# A nanobody on a KTSC domain-containing protein

The surface covered on this target, a KTSC domain-containing protein, has two parts: strands that display aromatic side chains, and a helical edge rich in charged ones. A 126-residue nanobody lies across both, mainly through its CDR3 loop. However reasonable they look, the structures and binding effects described here are computed, not measured.

Target sequence: MDRTPVSSSNLRSVGYDPESQTLEIAFNSGGVYQYYDVPESVYRGLMNAASHGKYHARHIKDRFRYAKVG

Starting nanobody: QVQLQESGGGLVQAGGSLRLSCAASGGSIRNYKVAWFRQAPGKAREFAAGITRSGSSTDYEDSVKGRFTISRDNAKNTMYLQMNSLKPEDTAVYYCAAVESTTDSTDFIQDFFDYWGKGTQVTVSS

Structure prediction before any mutation:
């Protein structure tokens, strides 16, 4: 999945596919994760957040099923 | 912004015990799940022990089960790792880590942790 770099101490880059509703996050620590059934509004919230790491912790990590893909 | 500082590491003989502390500052850890990770020489950093936001559940890496106990004291803004029956294989730098949690989720995914201490060395001699 194509990803956009972000300025974050924890997240390296973020991608989203609206057709599959799949959010993909590469972390600075090296892991890449896909989150499933993610509404586009959540993706936009992440990209517009003042802190990408806090948004992930509060709105993504505990809410959506995920798999490590890298 | 939460800052974490480990203490209590050192040199200990096999079969001995150590208690590690992780003091948090710059914010409360009340809303955080917390964990210890360790990195042995030449190895990747790995999960050792974790405790949920409320303290209701703990999880341990298989090689430390029954020997290590994680605990938290939210009033002191501190978490602890009691390490008993130490083995030379336990030699590592031990890191405390924390991430905000909205549930009592028991997943302790290293990549998801936002705040990390600088680590404390534990050396277990034979």
């Amino acid at each position: 999945m194509d990803r956009t770099p972000v300025s974050s101490s924890n997240l390296r880059s973020v991608g989203y596919d609206p057709e599959s509703q799949t959010l993909e996050i590469a972390f600075n620590s090296g892991g890449v994760y896909q989150y499933y059934d993610v509404p586009e509004s959540v993706y936009r919230g992440l990209m517009n957040a003042a802190s990408h790491g806090k948004y992930h912790a509060r709105h993504i990590k505990d809410r959506f099923r995920y798999a490590k893909v890298g | 912004q939460v800052q974490l500082q480990e203490s209590g590491g050192g040199l200990v003989q096999a079969g001995g015990s150590l208690r590690l502390s992780c003091a948090a500052s710059g914010g409360s850890i009340r809303n955080y799940k917390v964990a210890w990770f360790r990195q042995a020489p030449g190895k990747a950093r790995e999960f050792a022990a974790g405790i949920t936001r409320s303290g209701s559940s703990t999880d341990y890496e298989d090689s430390v089960k029954g020997r290590f106990t994680i605990s938290r004291d939210n009033a002191k803004n501190t978490m602890y790792l009691q390490m008993n029956s130490l083995k030379p294989e336990d030699t590592a730098v031990y890191y405390c880590a924390a991430v905000e949690s909205t549930t009592d989720s028991t997943d302790f995914i290293q990549d998801f942790f936002d705040y990390w201490g600088k680590g404390t060395q534990v050396t277990v001699s034979s």

Numbering is sequential along each chain and follows no antibody scheme. At the start, the binder's F112 sits among the target's F27, Y33, Y35, H56, K61 and Y66. The binder's E100 and T102 meet the helical edge at the target's R58, K61 and D62, while its D107, I109 and D111 lie along the strands. Every swap is in the binder, and each variant is built on, and compared with, the best design so far.

## The rim of the site

K33R, in CDR1, is expected to hurt badly. The binder's lysine lies near a like charge, the target's K61, and with arginine the model finds no dependable placement for the nanobody. Arginine keeps the positive charge and adds bulk, which may aggravate an awkward pairing, though no contacts are available to confirm this.

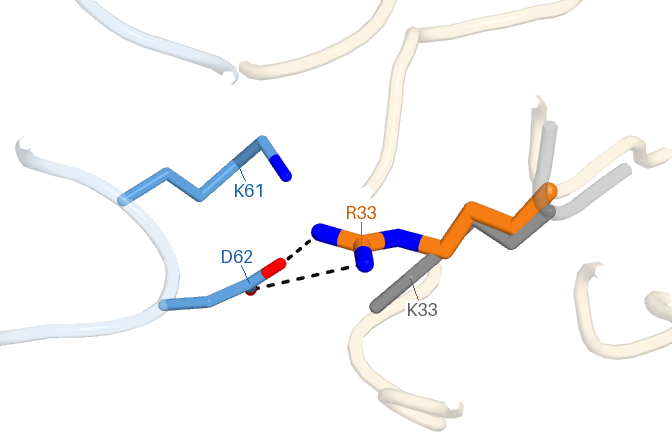
K33R near the target's K61 and D62, with the old side chain gray, the new one orange and target residues blue. Dashes in these pictures mark polar contacts in a single prediction; some don't hold up in repeat predictions, and the text doesn't count them.

D114Y, late in CDR3, is predicted to stabilize the complex. The aspartate offers only a hydrogen bond to the target's N10. Tyrosine lies against the target's N10, F27 and G53 and hydrogen bonds to H56. Elsewhere, the binder's E100 and D111 give up packing against the target's R58 and F27, respectively. Covering a partly nonpolar surface appears to outweigh those losses, and this variant becomes the best design so far.

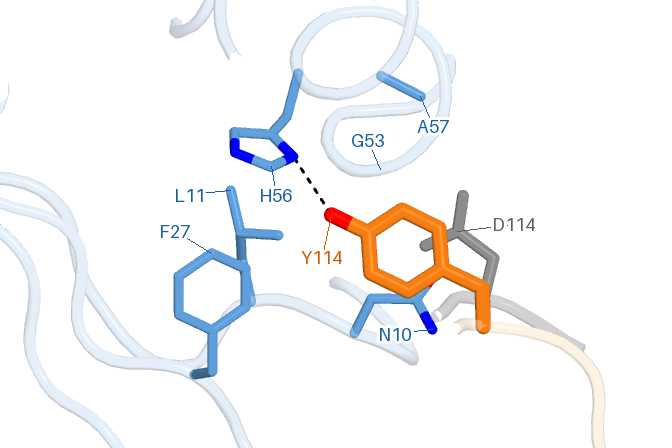
D114Y among the target's N10, F27, G53 and H56.

Combining T102I, D111N and Y114K gives what is expected to be a much weaker binder. No reliable bound arrangement emerges. The swaps remove the hydroxyl that bonds to the target's D62, neutralize the acid beside its S29 and Y33, and replace the ring against its F27 with a charged chain. Any of these could be responsible, and none is kept.

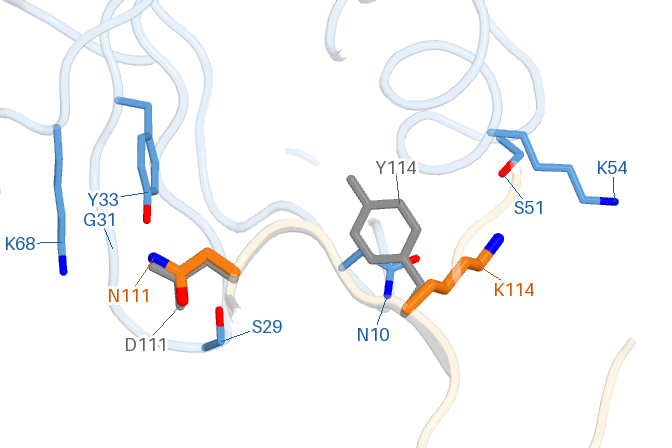
D111N and Y114K laid onto the earlier design's pose, near the target's N10, S29, Y33, K54 and K68.

## The helical edge and the aromatic pocket

T102Y is inferior by the score. Threonine rests on the target's R58 and bonds to D62 through both backbone and side chain. Tyrosine touches the target's A57 and R58 but makes neither bond. The binder's T103 and S105 pick up hydrogen bonds to that aspartate, while S101 loses its own and E100 loses its salt bridge to the target's R58. The ring seems to rearrange a polar network at a net cost.

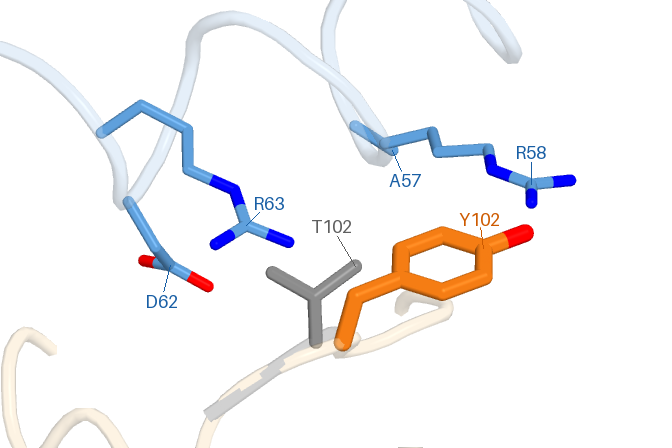
T102Y beside the target's A57, R58 and D62.

F112L is predicted to destabilize the complex severely. In the best design so far, the phenylalanine is surrounded by the target's F27, Y33, H56, K61 and Y66. With leucine, the nanobody has no well-defined position. Leucine is also hydrophobic, so the pocket probably needs the size and flat face of an aromatic ring.

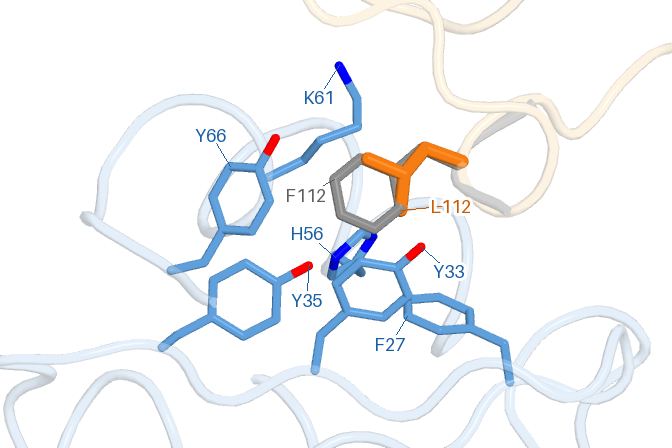
F112L amid the target's F27, Y33, Y35, H56, K61 and Y66.

Y114W is expected to hurt a great deal. Tryptophan keeps contact with the target's N10 and G53 and reaches K54 and A57, but leaves F27 and H56. The binder's T102 loses its backbone bond to the target's D62. There are gains too: the binder's K33 and S105 contact that aspartate, K33 by a salt bridge, and E100 again leans on the target's R58. The rigid double ring may be too bulky and shift the loop, but the contacts alone do not explain so large a drop.

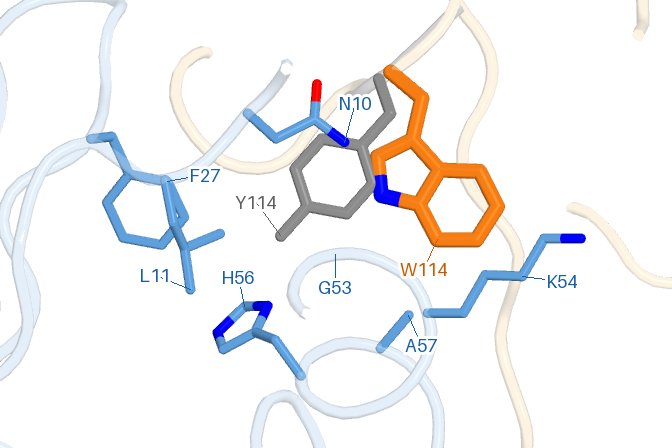
Y114W with the target's N10, F27, G53, K54, H56 and A57.

T102Q is about level by the score, and threonine stays. Glutamine retains the contact with the target's R58 and the backbone bond to D62, losing only the side-chain bond. Taken with the tyrosine variant, this suggests that the placement of the backbone matters more here than the threonine hydroxyl.

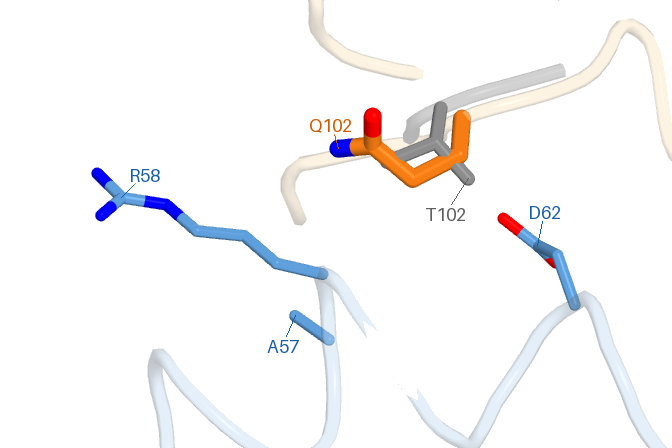
T102Q next to the target's A57, R58 and D62.

## The flanks of the pocket

I109P is expected to help. Isoleucine lies against the target's Y33, whereas proline settles against Y66. The binder's D111 regains contact with the target's F27, and its S105 bonds to D62, although its D107 now sits near that same negative charge. Proline packs well against aromatic rings and restricts the backbone, so it may hold CDR3 in a suitable shape. The swap is carried forward.

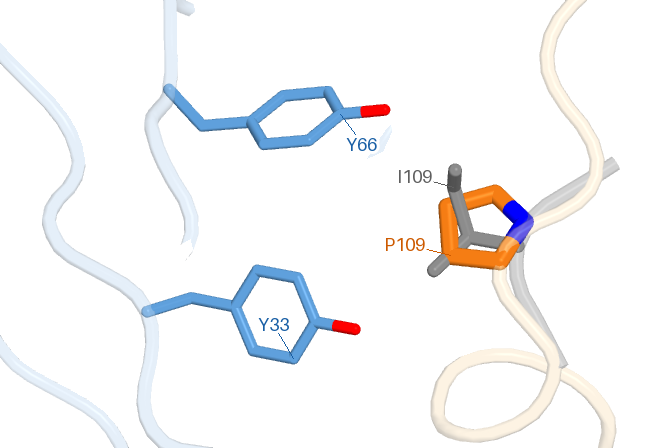
I109P beside the target's Y33 and Y66.

Together, S57Y, V99I and Y114M are superior by the score. The binder's position 57, in CDR2, makes no lasting contact as either serine or tyrosine. Isoleucine 99 keeps valine's contact with the target's K61 and extends to A57. Methionine 114 lies along the target's G53 and K54, giving up tyrosine's contacts with N10, F27 and H56, and a hydrogen bond from the binder's T102 to the target's D62 is gained.

Nonpolar side chains plausibly suit this face of the helix, and the tyrosine's particular contacts appear dispensable in this setting. No single swap can take the credit, and all three pass into the best design so far.

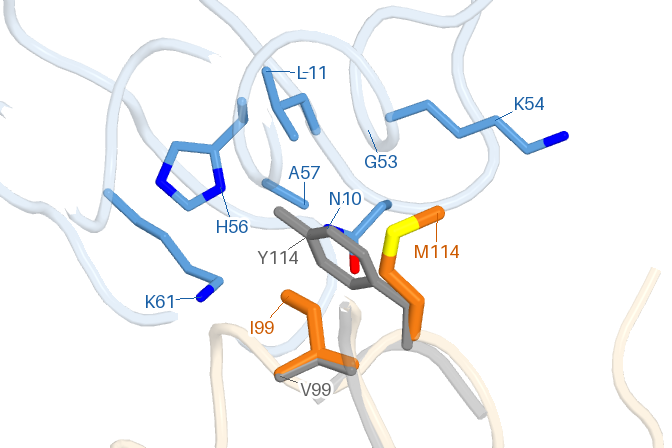
Y114M and V99I near the target's G53, K54, H56, A57 and K61.

The variant with I99R, S101V and Y115L is expected to be a far weaker binder. The model cannot settle on a way to dock it. Arginine brings positive charge to a position touching the target's A57 and K61, and valine cannot make serine's hydrogen bond to D62. The binder's Y115 only grazes the target's K54. The first two swaps are the more obvious suspects, but their effects cannot be separated.

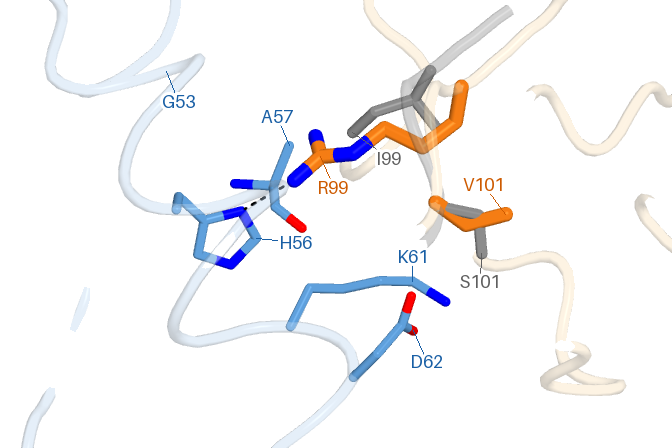
I99R and S101V facing the target's H56, A57, K61 and D62.

## The polar and charged contacts along CDR3

D111R is predicted to destabilize the complex greatly. By this stage the aspartate nestles against the target's F27 and Y33, hydrogen bonds to S29 and Y33, and forms a salt bridge with K68. The arginine variant yields no trustworthy bound structure. A long, positive side chain is probably a poor match for a snug site beside a lysine.

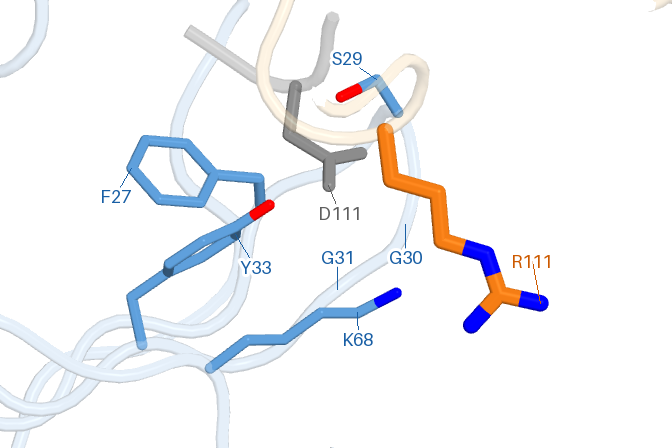
D111R near the target's F27, S29, Y33 and K68.

S101G, T103E and D111P are jointly expected to hurt severely. Again the binding geometry is unresolved. Glycine removes a hydroxyl that bonds to the target's D62, glutamate puts an acid where threonine touches that aspartate, and proline lacks the carboxylate that pairs with the target's K68. Both the helical edge and the strands stand to lose, so the cause remains open.

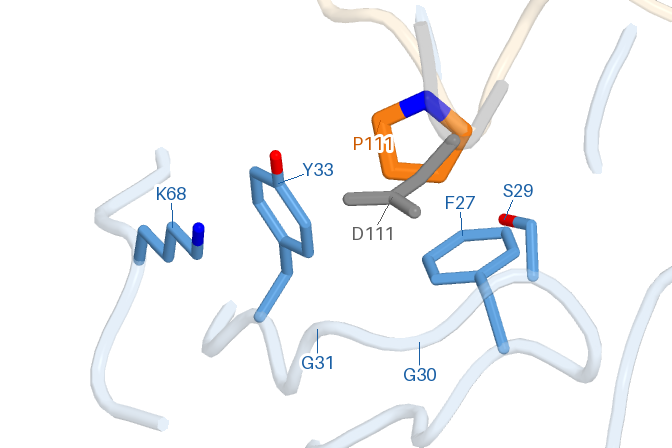
D111P with the target's F27, S29, Y33 and K68.

A variant carrying I99L, E100D and S101M is markedly inferior by the score. It has no convincing position on the target. Leucine changes the shape that meets the target's A57 and K61, aspartate shortens the acid that reaches R58, and methionine removes the hydroxyl bonded to D62. Two of these swaps are conservative, but this combination cannot show whether either is tolerated alone.

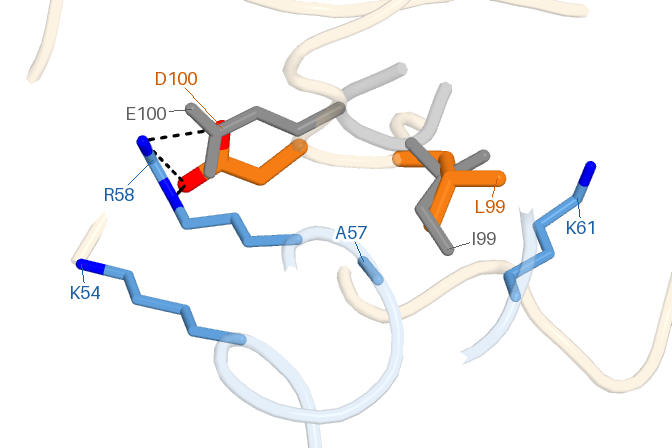
E100D and I99L beside the target's K54, A57, R58 and K61.

With D107T, F112V and F113I, the nanobody is expected to be a much weaker binder. Its placement becomes uncertain. The binder's D107 touches and hydrogen bonds to the target's Y66, while its F113 merely brushes N10. Valine at 112 takes the ring out of the aromatic pocket. The earlier leucine variant makes that the likeliest cause, though the other swaps may contribute.

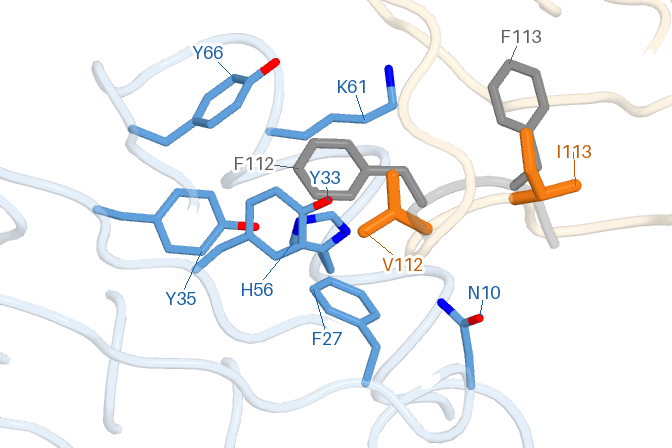
F112V and F113I laid onto the earlier design's pose, with the target's N10, F27, Y33, Y35, H56 and Y66.

E100K is predicted to destabilize the complex sharply. Lysine preserves the backbone hydrogen bond to the target's K61 but loses the salt bridge to R58. The binder's D107 is no longer close to the like charge of the target's D62, yet that relief does not compensate. Since the backbone bond survives, the reversal of charge beside an arginine is the probable explanation.

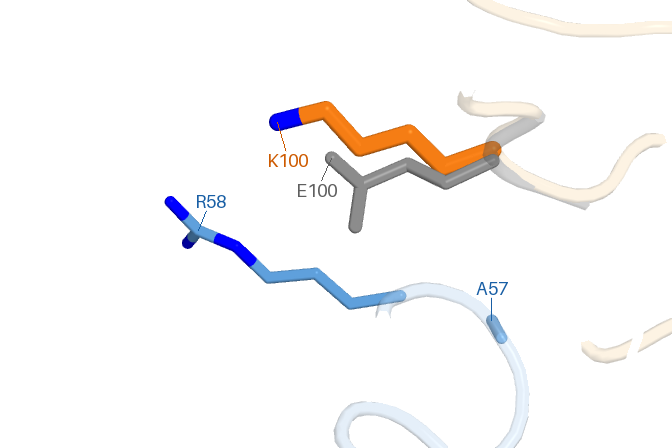
E100K next to the target's A57 and R58.

D111E is expected to hurt. Glutamate keeps the salt bridge to the target's K68, the hydrogen bond to Y33 and the packing against F27 and Y33, and it also touches G31. It loses the hydrogen bond to the target's S29, while the binder's D107 again moves clear of the target's D62. Charge alone seems insufficient here, as one extra methylene may carry the carboxylate past its best position.

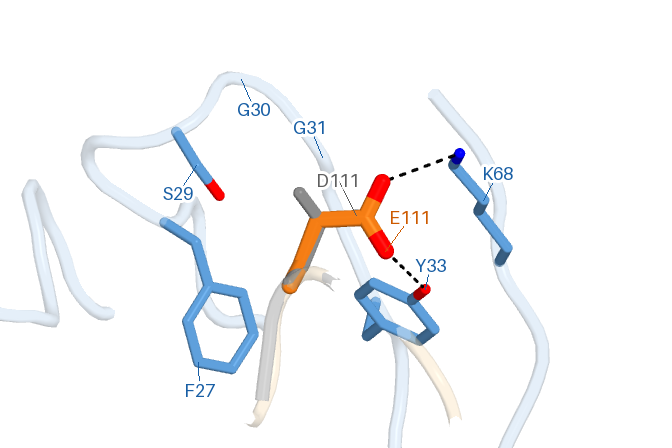
D111E among the target's F27, S29, G31, Y33 and K68.

The combination of S105G, D107F and D111K is far inferior by the score. No credible complex is modelled. Glycine and phenylalanine remove the groups that hydrogen bond to the target's D62 and Y66, respectively, and lysine confronts the target's K68 with a like charge. The result agrees with the arginine variant at 111, without isolating that position.

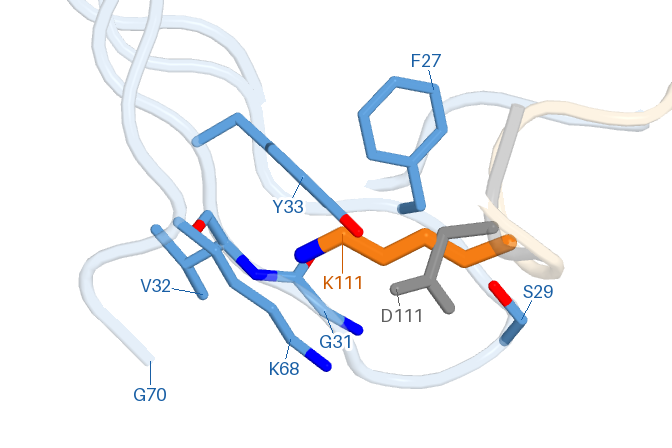
D111K laid onto the earlier design's pose, near the target's F27, S29, Y33 and K68.

## The whole interface

The best design overall differs from the start by S57Y, V99I, I109P and D114M, the last reached by way of tyrosine. It is expected to be a far stronger binder than the starting nanobody, and its interface is predicted with confidence.

Final nanobody: QVQLQESGGGLVQAGGSLRLSCAASGGSIRNYKVAWFRQAPGKAREFAAGITRSGSYTDYEDSVKGRFTISRDNAKNTMYLQMNSLKPEDTAVYYCAAIESTTDSTDFPQDFFMYWGKGTQVTVSS

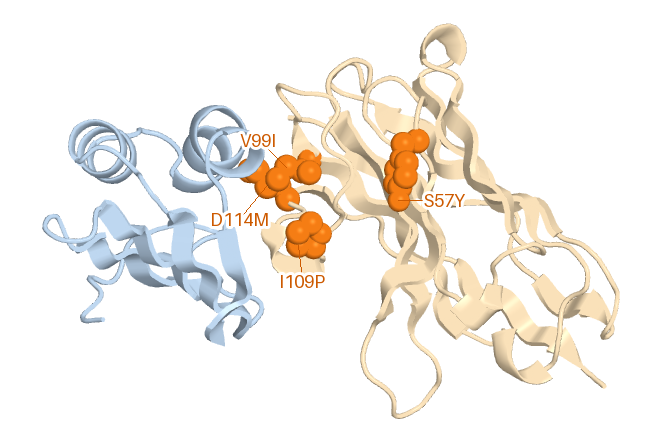
The whole final complex, with the target pale blue, the binder pale orange and side chains that differ from the start as orange spheres.

The predictions favor an aromatic anchor supported by two acids. The binder's F112 fills the pocket formed by the target's F27, Y33, Y35, H56, K61 and Y66. Position 111 suits a short acid, aspartate, which meets the target's S29, Y33 and K68. Position 100 suits glutamate, paired with the target's R58. Small polar residues at 101, 102, 103 and 105 surround the target's D62, and glutamine is tolerated at 102, where the backbone bond persists.

Around that core, the predictions favor proline at 109, against the target's Y33 and Y66, and an uncharged side chain of moderate bulk at 114. Tyrosine there is supported on its own, while methionine at 114 and isoleucine at 99 are supported only as part of a group.

The predictions argue against replacing the ring at 112 with a smaller aliphatic side chain, putting positive charge at 100 or 111, and lengthening the acid at 111. They also disfavor added bulk in the form of arginine at the binder's position 33, tyrosine at 102 or tryptophan at 114.